The target is a SPOR domain-containing protein from Rhodocyclales, and the sequence shown may be just one domain of it.

Target sequence: MTKTVTGDFSSKDAMENVLDDLVSVGIPRENVFLATEQMQVKVITPDVTEREVTEILMRHNPTKMH

Starting antibody Fv: VH: DVHLQESGPGLVKPSQSLSLTCYVTGYSITSIKHLTWIRQFPGNKLEWMGYIRYSGYTGYNPSLKNRISITRDTSKNQFFLKLNSVTAEDTASYYCAALFSYSGIIREYWGQGTTLTVSS VL: QIVLTQSPAIMSASPGEKVTLTCSASSTVDFYGIYWYQQKPGSSPKLWIYSISNLASGVPARFSGSGSGTSYSLTISSLEAEDGASYFCHQAYLGSRTFGGGTKLEIK

Here is the predicted structure of the unmutated complex.
């Protein structure tokens, strides 16, 4: 089963830092979506890795987690 | 333009600890996403050993996690591998590597490697 | 731990031929993909393909990567002499990072 983990961020720089952090730990770029008009990073991840992905997003001080 | 170079003792006795240094030039290690140790055994098999992330978080191969420690010294722009309780099966070439990501594009640079032999 | 199998261990081909190298995983790696490394004798491995199909910087366009589930491939559309090397697949799943045993590609 897969889930989408979504976080809102305060800047495009923060979103790019999150993207790079996710890719660096092995998450395919294709599973990370940057919605720049909404300032959101969306990550498709298996249920078993959801907590780890959420922790990565939280390290970047999101304005909201969904 | 990042350059990595491994340095170590070349020979370690069984049951002792192996210690390696990776010297990094051309970029600050606080800005590199992952600083990684990989080894290659005789017969060319590769094994990922572990990394230290820019935040200081470490991740280790489960088969090594009771013996391995990866640390860094940001003021010297170096990072280190320590592997405890070595045996002849730890004989390998050891590489350090740096992973960069910019806008989701990965670049990875490796050192040239250093051979470490575990022998009496 | 995910086991990556690359067969055969040694493969030969002539310049101009299409070459496909395979990597089989013991369980699915769809979500974290497969990386490929190229290693020439006397040199360290180089990242060649990341996240299944993205070419690393400087990798010629004749290389491509594909696959899903447990079956992944690196393809060279028209072999050149400089492509002779060992190629290793690697999976970067957060809890288990492993390499395949490699395939040595020899140029005839």

The site centres on a target helix bearing Asp20, Asp21, Val23, Ser24 and Val25, and continues through the Gly26–Pro28 loop to Pro46, Thr49 and Glu52. The heavy chain faces the helix, while the light chain covers the loop and the surface beyond. Numbering is sequential along each chain, and residues without a heavy or light label belong to the target.

All structures and binding outcomes here are computational predictions, and none comes from an assay. Each mutant is built on and compared with the reference, the best design so far, which is initially the starting Fv.

Light Tyr32Val binding outlook: likely negative. In CDR-L1, the tyrosine lies against Gly26, Ile27, Pro46 and Thr49 and hydrogen-bonds to Thr49. The mutant cannot be placed reliably, but valine is probably too short to cover this patch.

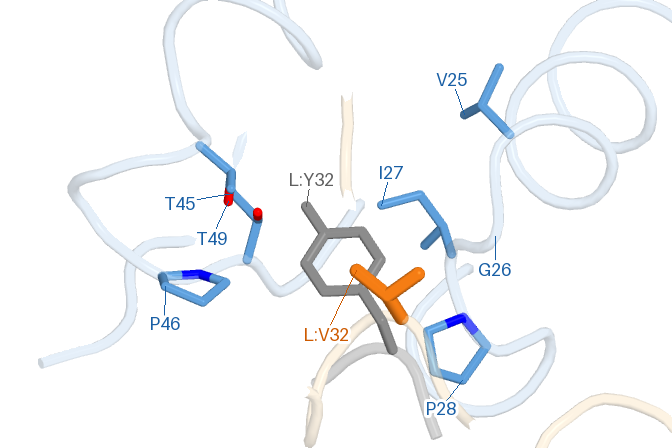
Light Tyr32Val near Gly26, Ile27, Pro46 and Thr49, with the old side chain gray, the new one orange and target residues blue. The close-ups each come from a single predicted structure, whose polar contacts are dashed; the text goes by what most predictions agree on, which may be fewer bonds.

Heavy Ser101Tyr appears detrimental to predicted binding. This CDR-H3 serine rests against Asp20 and hydrogen-bonds to it. The tyrosine mutant has no dependable pose, and its ring may be too bulky so close to the helix.

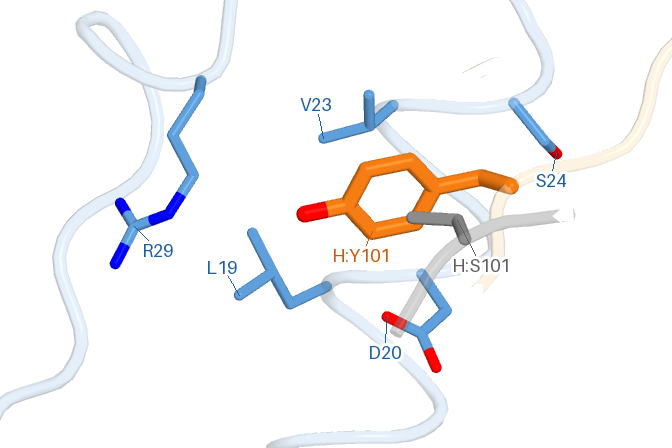
Heavy Ser101Tyr near Asp20, Val23 and Ser24.

With light Tyr35Trp + Ser51Arg, the binder is predicted to hold the target less firmly. Light Tyr35 in CDR-L1 only grazes Val23 and Gly26, as light Ser51 in CDR-L2 does Pro28. Both replacements are larger and could crowd the loop, but the new contacts are uncertain and neither mutation can be singled out.

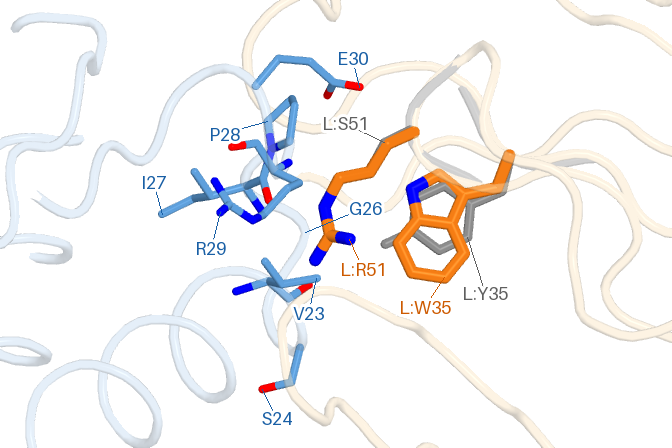
Light Tyr35Trp + Ser51Arg, overlaid on the reference pose near Val23, Gly26 and Pro28.

Annotation for the binder: light Ser51Ala is expected to make it bind worse. Alanine removes only the hydroxyl from a residue at the fringe of Pro28, and the mutant's placement is uncertain. That faint contact does not explain the loss.

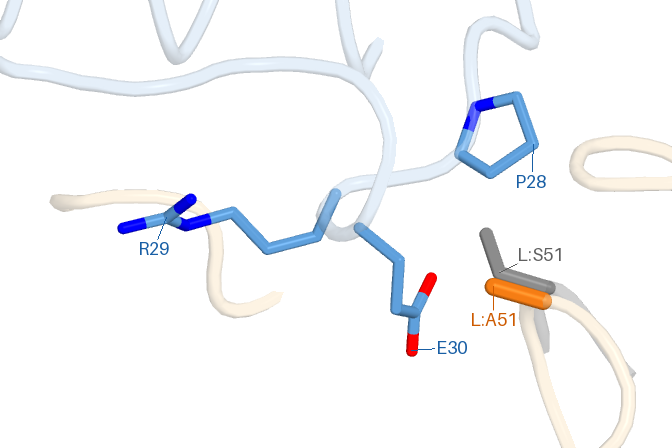
Light Ser51Ala, overlaid on the reference pose near Pro28, Arg29 and Glu30.

Under light Asp30Gln + Gly33Ser, the modelled interaction is essentially undisturbed. Both CDR-L1 positions merely brush Pro28, so there may be little to lose by removing a charge and adding a small side chain. No trustworthy pose shows what the new residues touch.

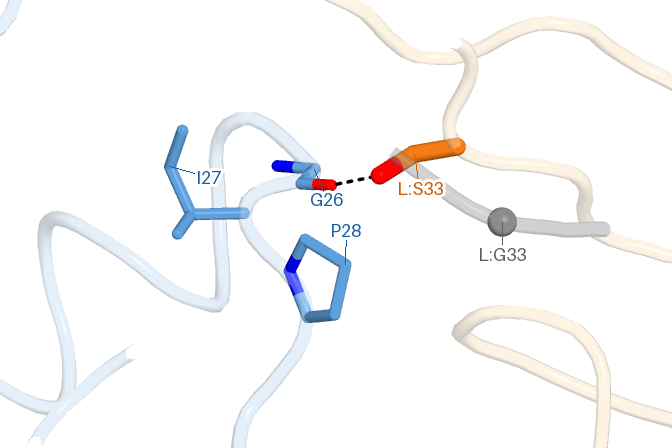
Light Gly33Ser near Gly26, Ile27 and Pro28.

Light Phe31Tyr + Gly33Pro binding outlook: likely neutral. Light Phe31 lies against Thr2 and Pro46, and tyrosine retains an aromatic ring that could do the same. Proline restricts the backbone beside Pro28. The pair seems tolerated, although its contacts remain unresolved.

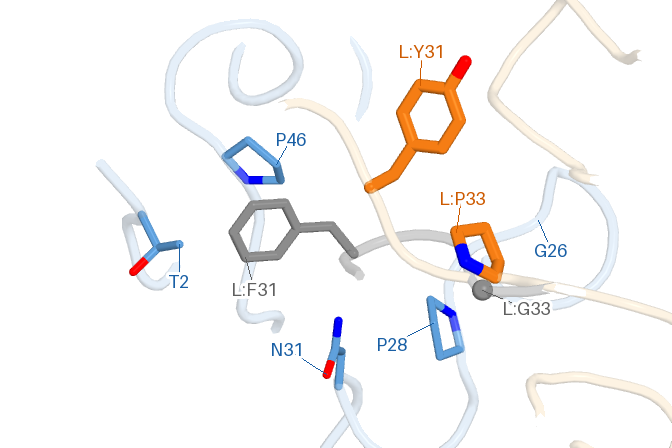
Light Phe31Tyr + Gly33Pro, overlaid on the reference pose near Thr2, Pro28 and Pro46.

Heavy Ser101Ala + Ser103Gly appears beneficial to predicted binding. Heavy Ala101 gives up the serine's hydrogen bond to Asp20 but still sits against that residue. Heavy Gly103 keeps its position's backbone hydrogen bond to Asp20, and light Leu94 gains contact with Thr49. Smaller side chains may let CDR-H3 settle around the aspartate, though the credit belongs to the pair. This mutant becomes the reference.

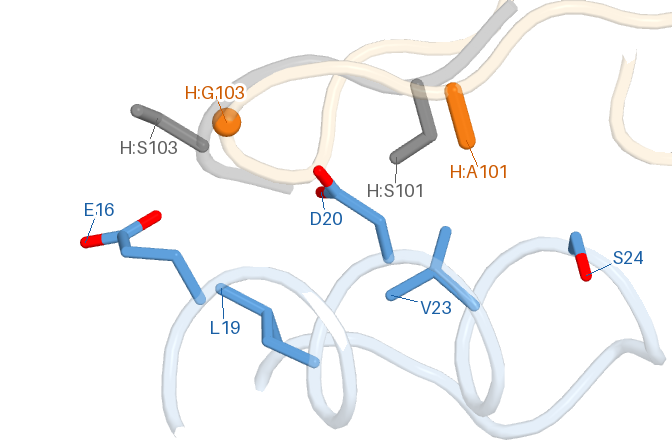
Heavy Ser101Ala + Ser103Gly near Glu16, Leu19 and Asp20.

With heavy Gly104Asn + light Tyr35Arg, the binder is predicted to hold the target far less firmly. Heavy Gly104 hydrogen-bonds to Asp20 through its backbone, and adding a side chain could distort that arrangement. Arginine also brings a charge to where light Tyr35 skims Val23 and Gly26. Either could be responsible, and no reliable pose emerges.

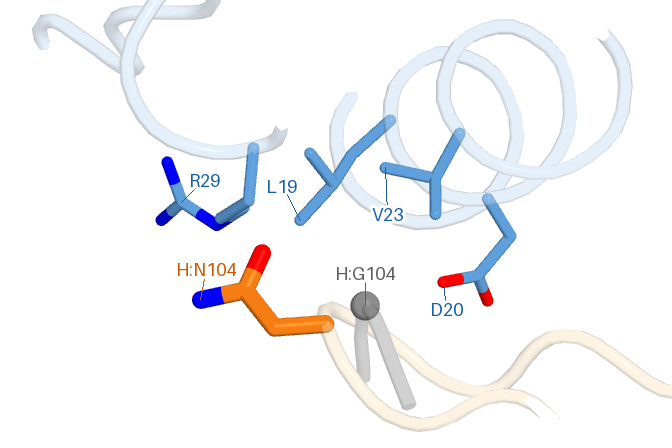
Heavy Gly104Asn, overlaid on the reference pose near Leu19, Asp20 and Val23.

Annotation for the binder: light Leu94Tyr is expected to make it bind about the same. The CDR-L3 leucine contacts Thr49 and Glu52, while tyrosine keeps only Glu52. Contact with Thr49 from this position therefore seems dispensable.

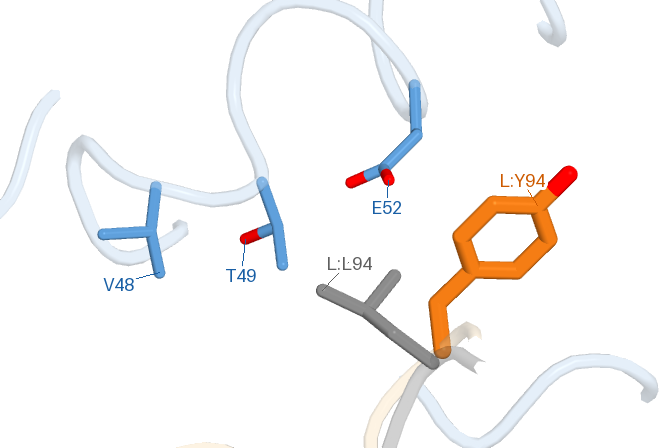
Light Leu94Tyr near Val48, Thr49 and Glu52.

Due to heavy Ala101Glu, the modelled interaction is severely undermined. The alanine sits directly against Asp20, so glutamate would add both bulk and a like charge there. The mutant's pose is uncertain, but together with the tyrosine result this suggests a tight space suited to a small, uncharged residue.

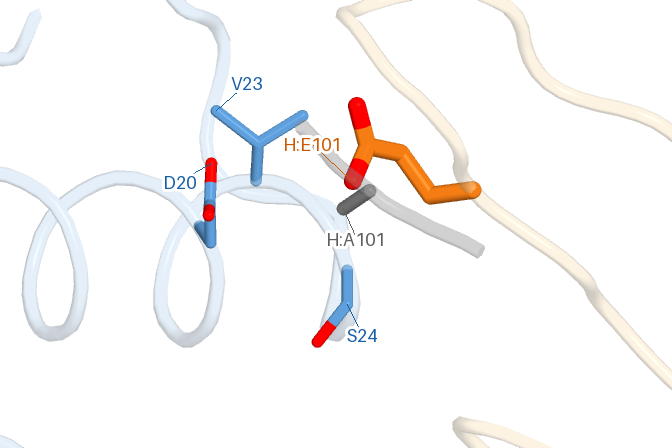
Heavy Ala101Glu near Asp20, Val23 and Ser24.

Heavy Tyr102Lys binding outlook: likely neutral. Tyrosine and lysine both make only glancing contact with Asp20 from this CDR-H3 position. No salt bridge forms, so a positive charge near the aspartate is evidently not enough by itself.

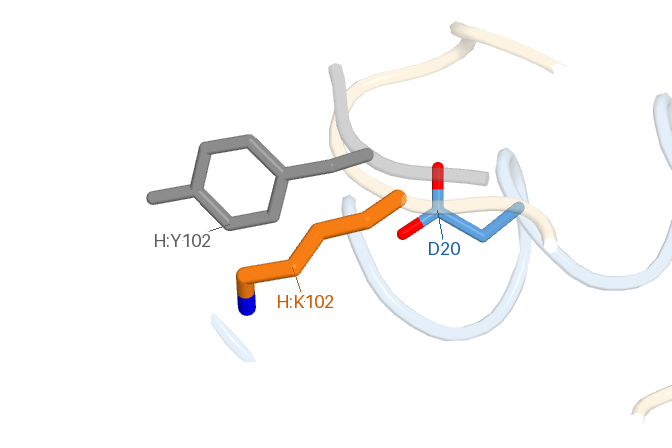
Heavy Tyr102Lys near Asp20.

Heavy Tyr102Phe appears inconsequential for predicted binding. Without the hydroxyl, the ring still only skims Asp20. As with lysine, the result suggests that this side chain contributes little to the interface.

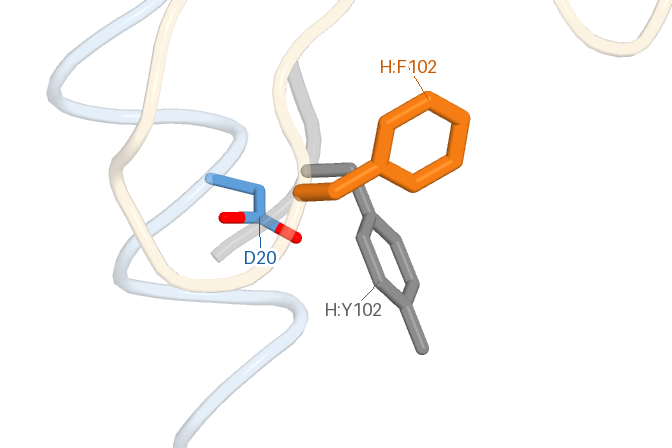
Heavy Tyr102Phe near Asp20.

With heavy Lys33Arg, the binder is predicted to hold the target more firmly. In the reference, this CDR-H1 lysine lies against Asp20 and Ser24 and forms a salt bridge with Asp21. Arginine preserves all of that, fits more closely against Asp21 and adds a hydrogen bond to Asn17. Its broad guanidinium group probably helps by bridging neighbouring turns of the helix. This mutant becomes the reference.

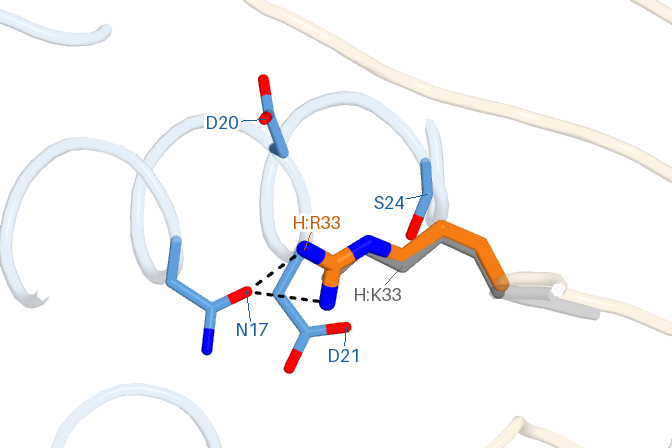
Heavy Lys33Arg near Asn17, Asp20, Asp21 and Ser24.

Annotation for the binder: heavy Gly103Arg + light Tyr93Thr is expected to make it bind about the same. Heavy Arg103 retains the backbone hydrogen bond to Asp20 and adds a salt bridge with Glu16. In CDR-L3, light Thr93 loses the tyrosine's contact with Thr49. The gain and loss may cancel, or both may be minor.

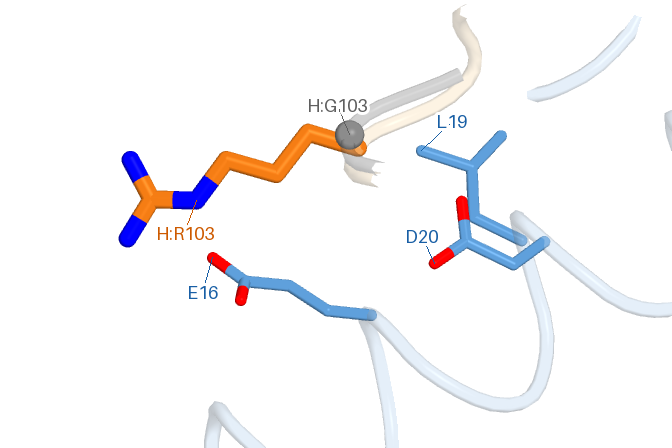
Heavy Gly103Arg near Glu16, Leu19 and Asp20.

Under light Ala92Phe, the modelled strength of the interaction is essentially unchanged. The CDR-L3 alanine hardly reaches Val25 and Gly26, whereas phenylalanine presses against both. However, light Leu94 loses Val25 and Glu52, and light Phe31 trades Thr2 for Ile27 and Thr45. The added bulk seems to redistribute contacts without a net gain.

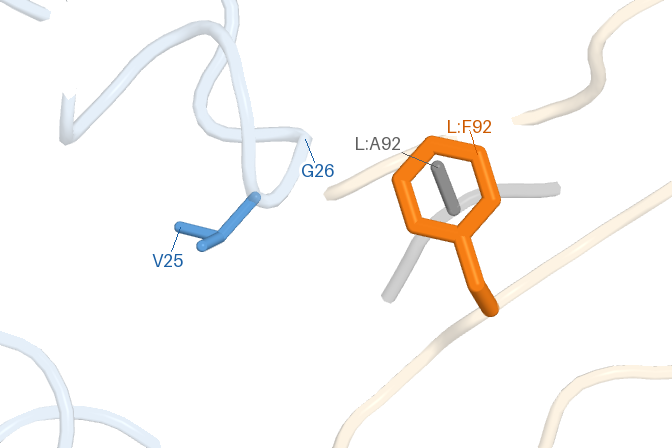
Light Ala92Phe near Val25 and Gly26.

Heavy Arg33Tyr binding outlook: likely strongly negative. The arginine pairs with Asp21, hydrogen-bonds to Asn17 and lies against Asp20 and Ser24. Tyrosine cannot form the salt bridge, and the mutant has no convincing pose. This acidic face of the helix appears to need a long, positively charged side chain.

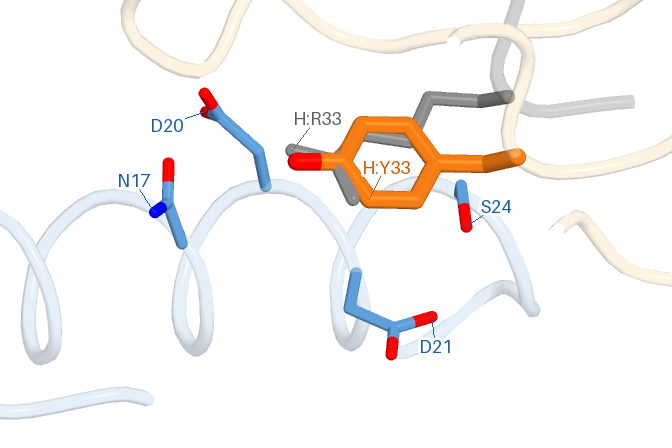
Heavy Arg33Tyr near Asn17, Asp20, Asp21 and Ser24.

Light Tyr32Trp appears inconsequential for predicted binding. In the current reference, the tyrosine's only steady contact is Pro46, and tryptophan keeps it. Aromatic rings stack well on proline, which may be why tryptophan is tolerated where valine fares worse.

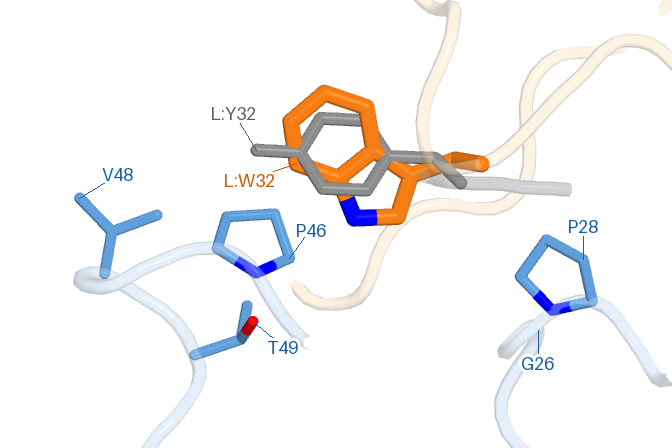
Light Tyr32Trp near Pro28, Pro46 and Thr49.

With heavy His34Asn, the binder is predicted to hold the target far more firmly. The CDR-H1 histidine hydrogen-bonds to both the backbone and side chain of Ser24 and lies against Ser24 and Val25. Asparagine keeps only the bond to the target backbone. Meanwhile, heavy Arg53 in CDR-H2 gains a hydrogen bond to Ser24 and contact with Val25, and light Asn54 in CDR-L2 gains a hydrogen bond to Glu30. The smaller amide may leave room for these neighbouring loops to seat better. This mutant becomes the reference.

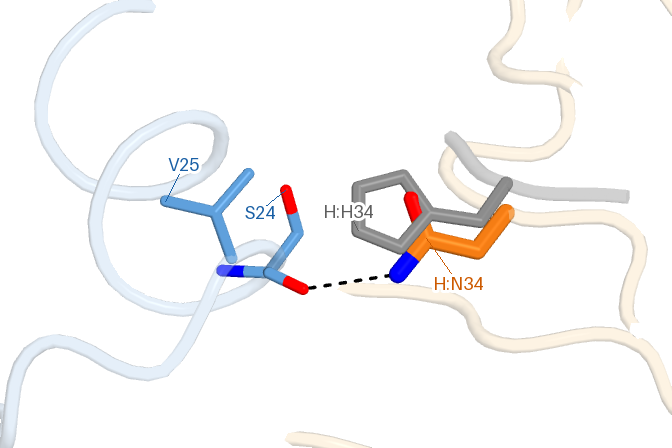
Heavy His34Asn near Ser24 and Val25.

The best design overall carries heavy Lys33Arg + His34Asn + Ser101Ala + Ser103Gly, with the light chain unchanged. It is predicted to bind far better than the starting Fv, and its interface is modelled with confidence.

Final Fv: VH: DVHLQESGPGLVKPSQSLSLTCYVTGYSITSIRNLTWIRQFPGNKLEWMGYIRYSGYTGYNPSLKNRISITRDTSKNQFFLKLNSVTAEDTASYYCAALFAYGGIIREYWGQGTTLTVSS VL: QIVLTQSPAIMSASPGEKVTLTCSASSTVDFYGIYWYQQKPGSSPKLWIYSISNLASGVPARFSGSGSGTSYSLTISSLEAEDGASYFCHQAYLGSRTFGGGTKLEIK

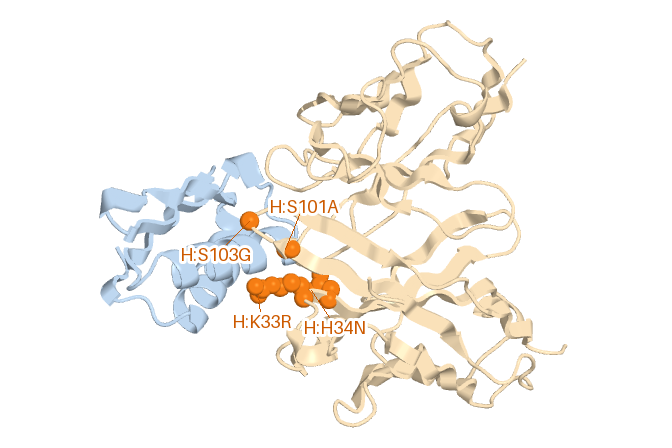
The final complex, with the target pale blue, the binder pale orange and side chains that differ from the start shown as orange spheres.

The predictions favor a binder that surrounds Asp20, Asp21 and Ser24 with well-fitted polar groups. Asp21 takes salt bridges from heavy Arg33 and Arg53 and a hydrogen bond from heavy Tyr54. Arginine is preferred at heavy 33, where it also reaches Asn17, and a compact asparagine at heavy 34 suits the Ser24 backbone. Asp20 is held by the backbone of heavy 103 and 104, with a small, uncharged residue at heavy 101. Heavy Leu99 and Ile106, both untested, cover Ser24 and Val23.

On the light chain, the predictions favor keeping aromatics at 31 and 32 against Pro46, and serine at 51 beside Pro28. Light Arg97, also untested, hydrogen-bonds to the Val25 backbone. Heavy 102 and light 92 and 94 tolerate the substitutions tried without benefiting from them.

The changes to avoid are bulk or negative charge at heavy 101, tyrosine at heavy 33, valine at light 32 and alanine at light 51. Heavy Gly104 and light Tyr35 are best left alone, although the evidence for both comes only from paired mutations.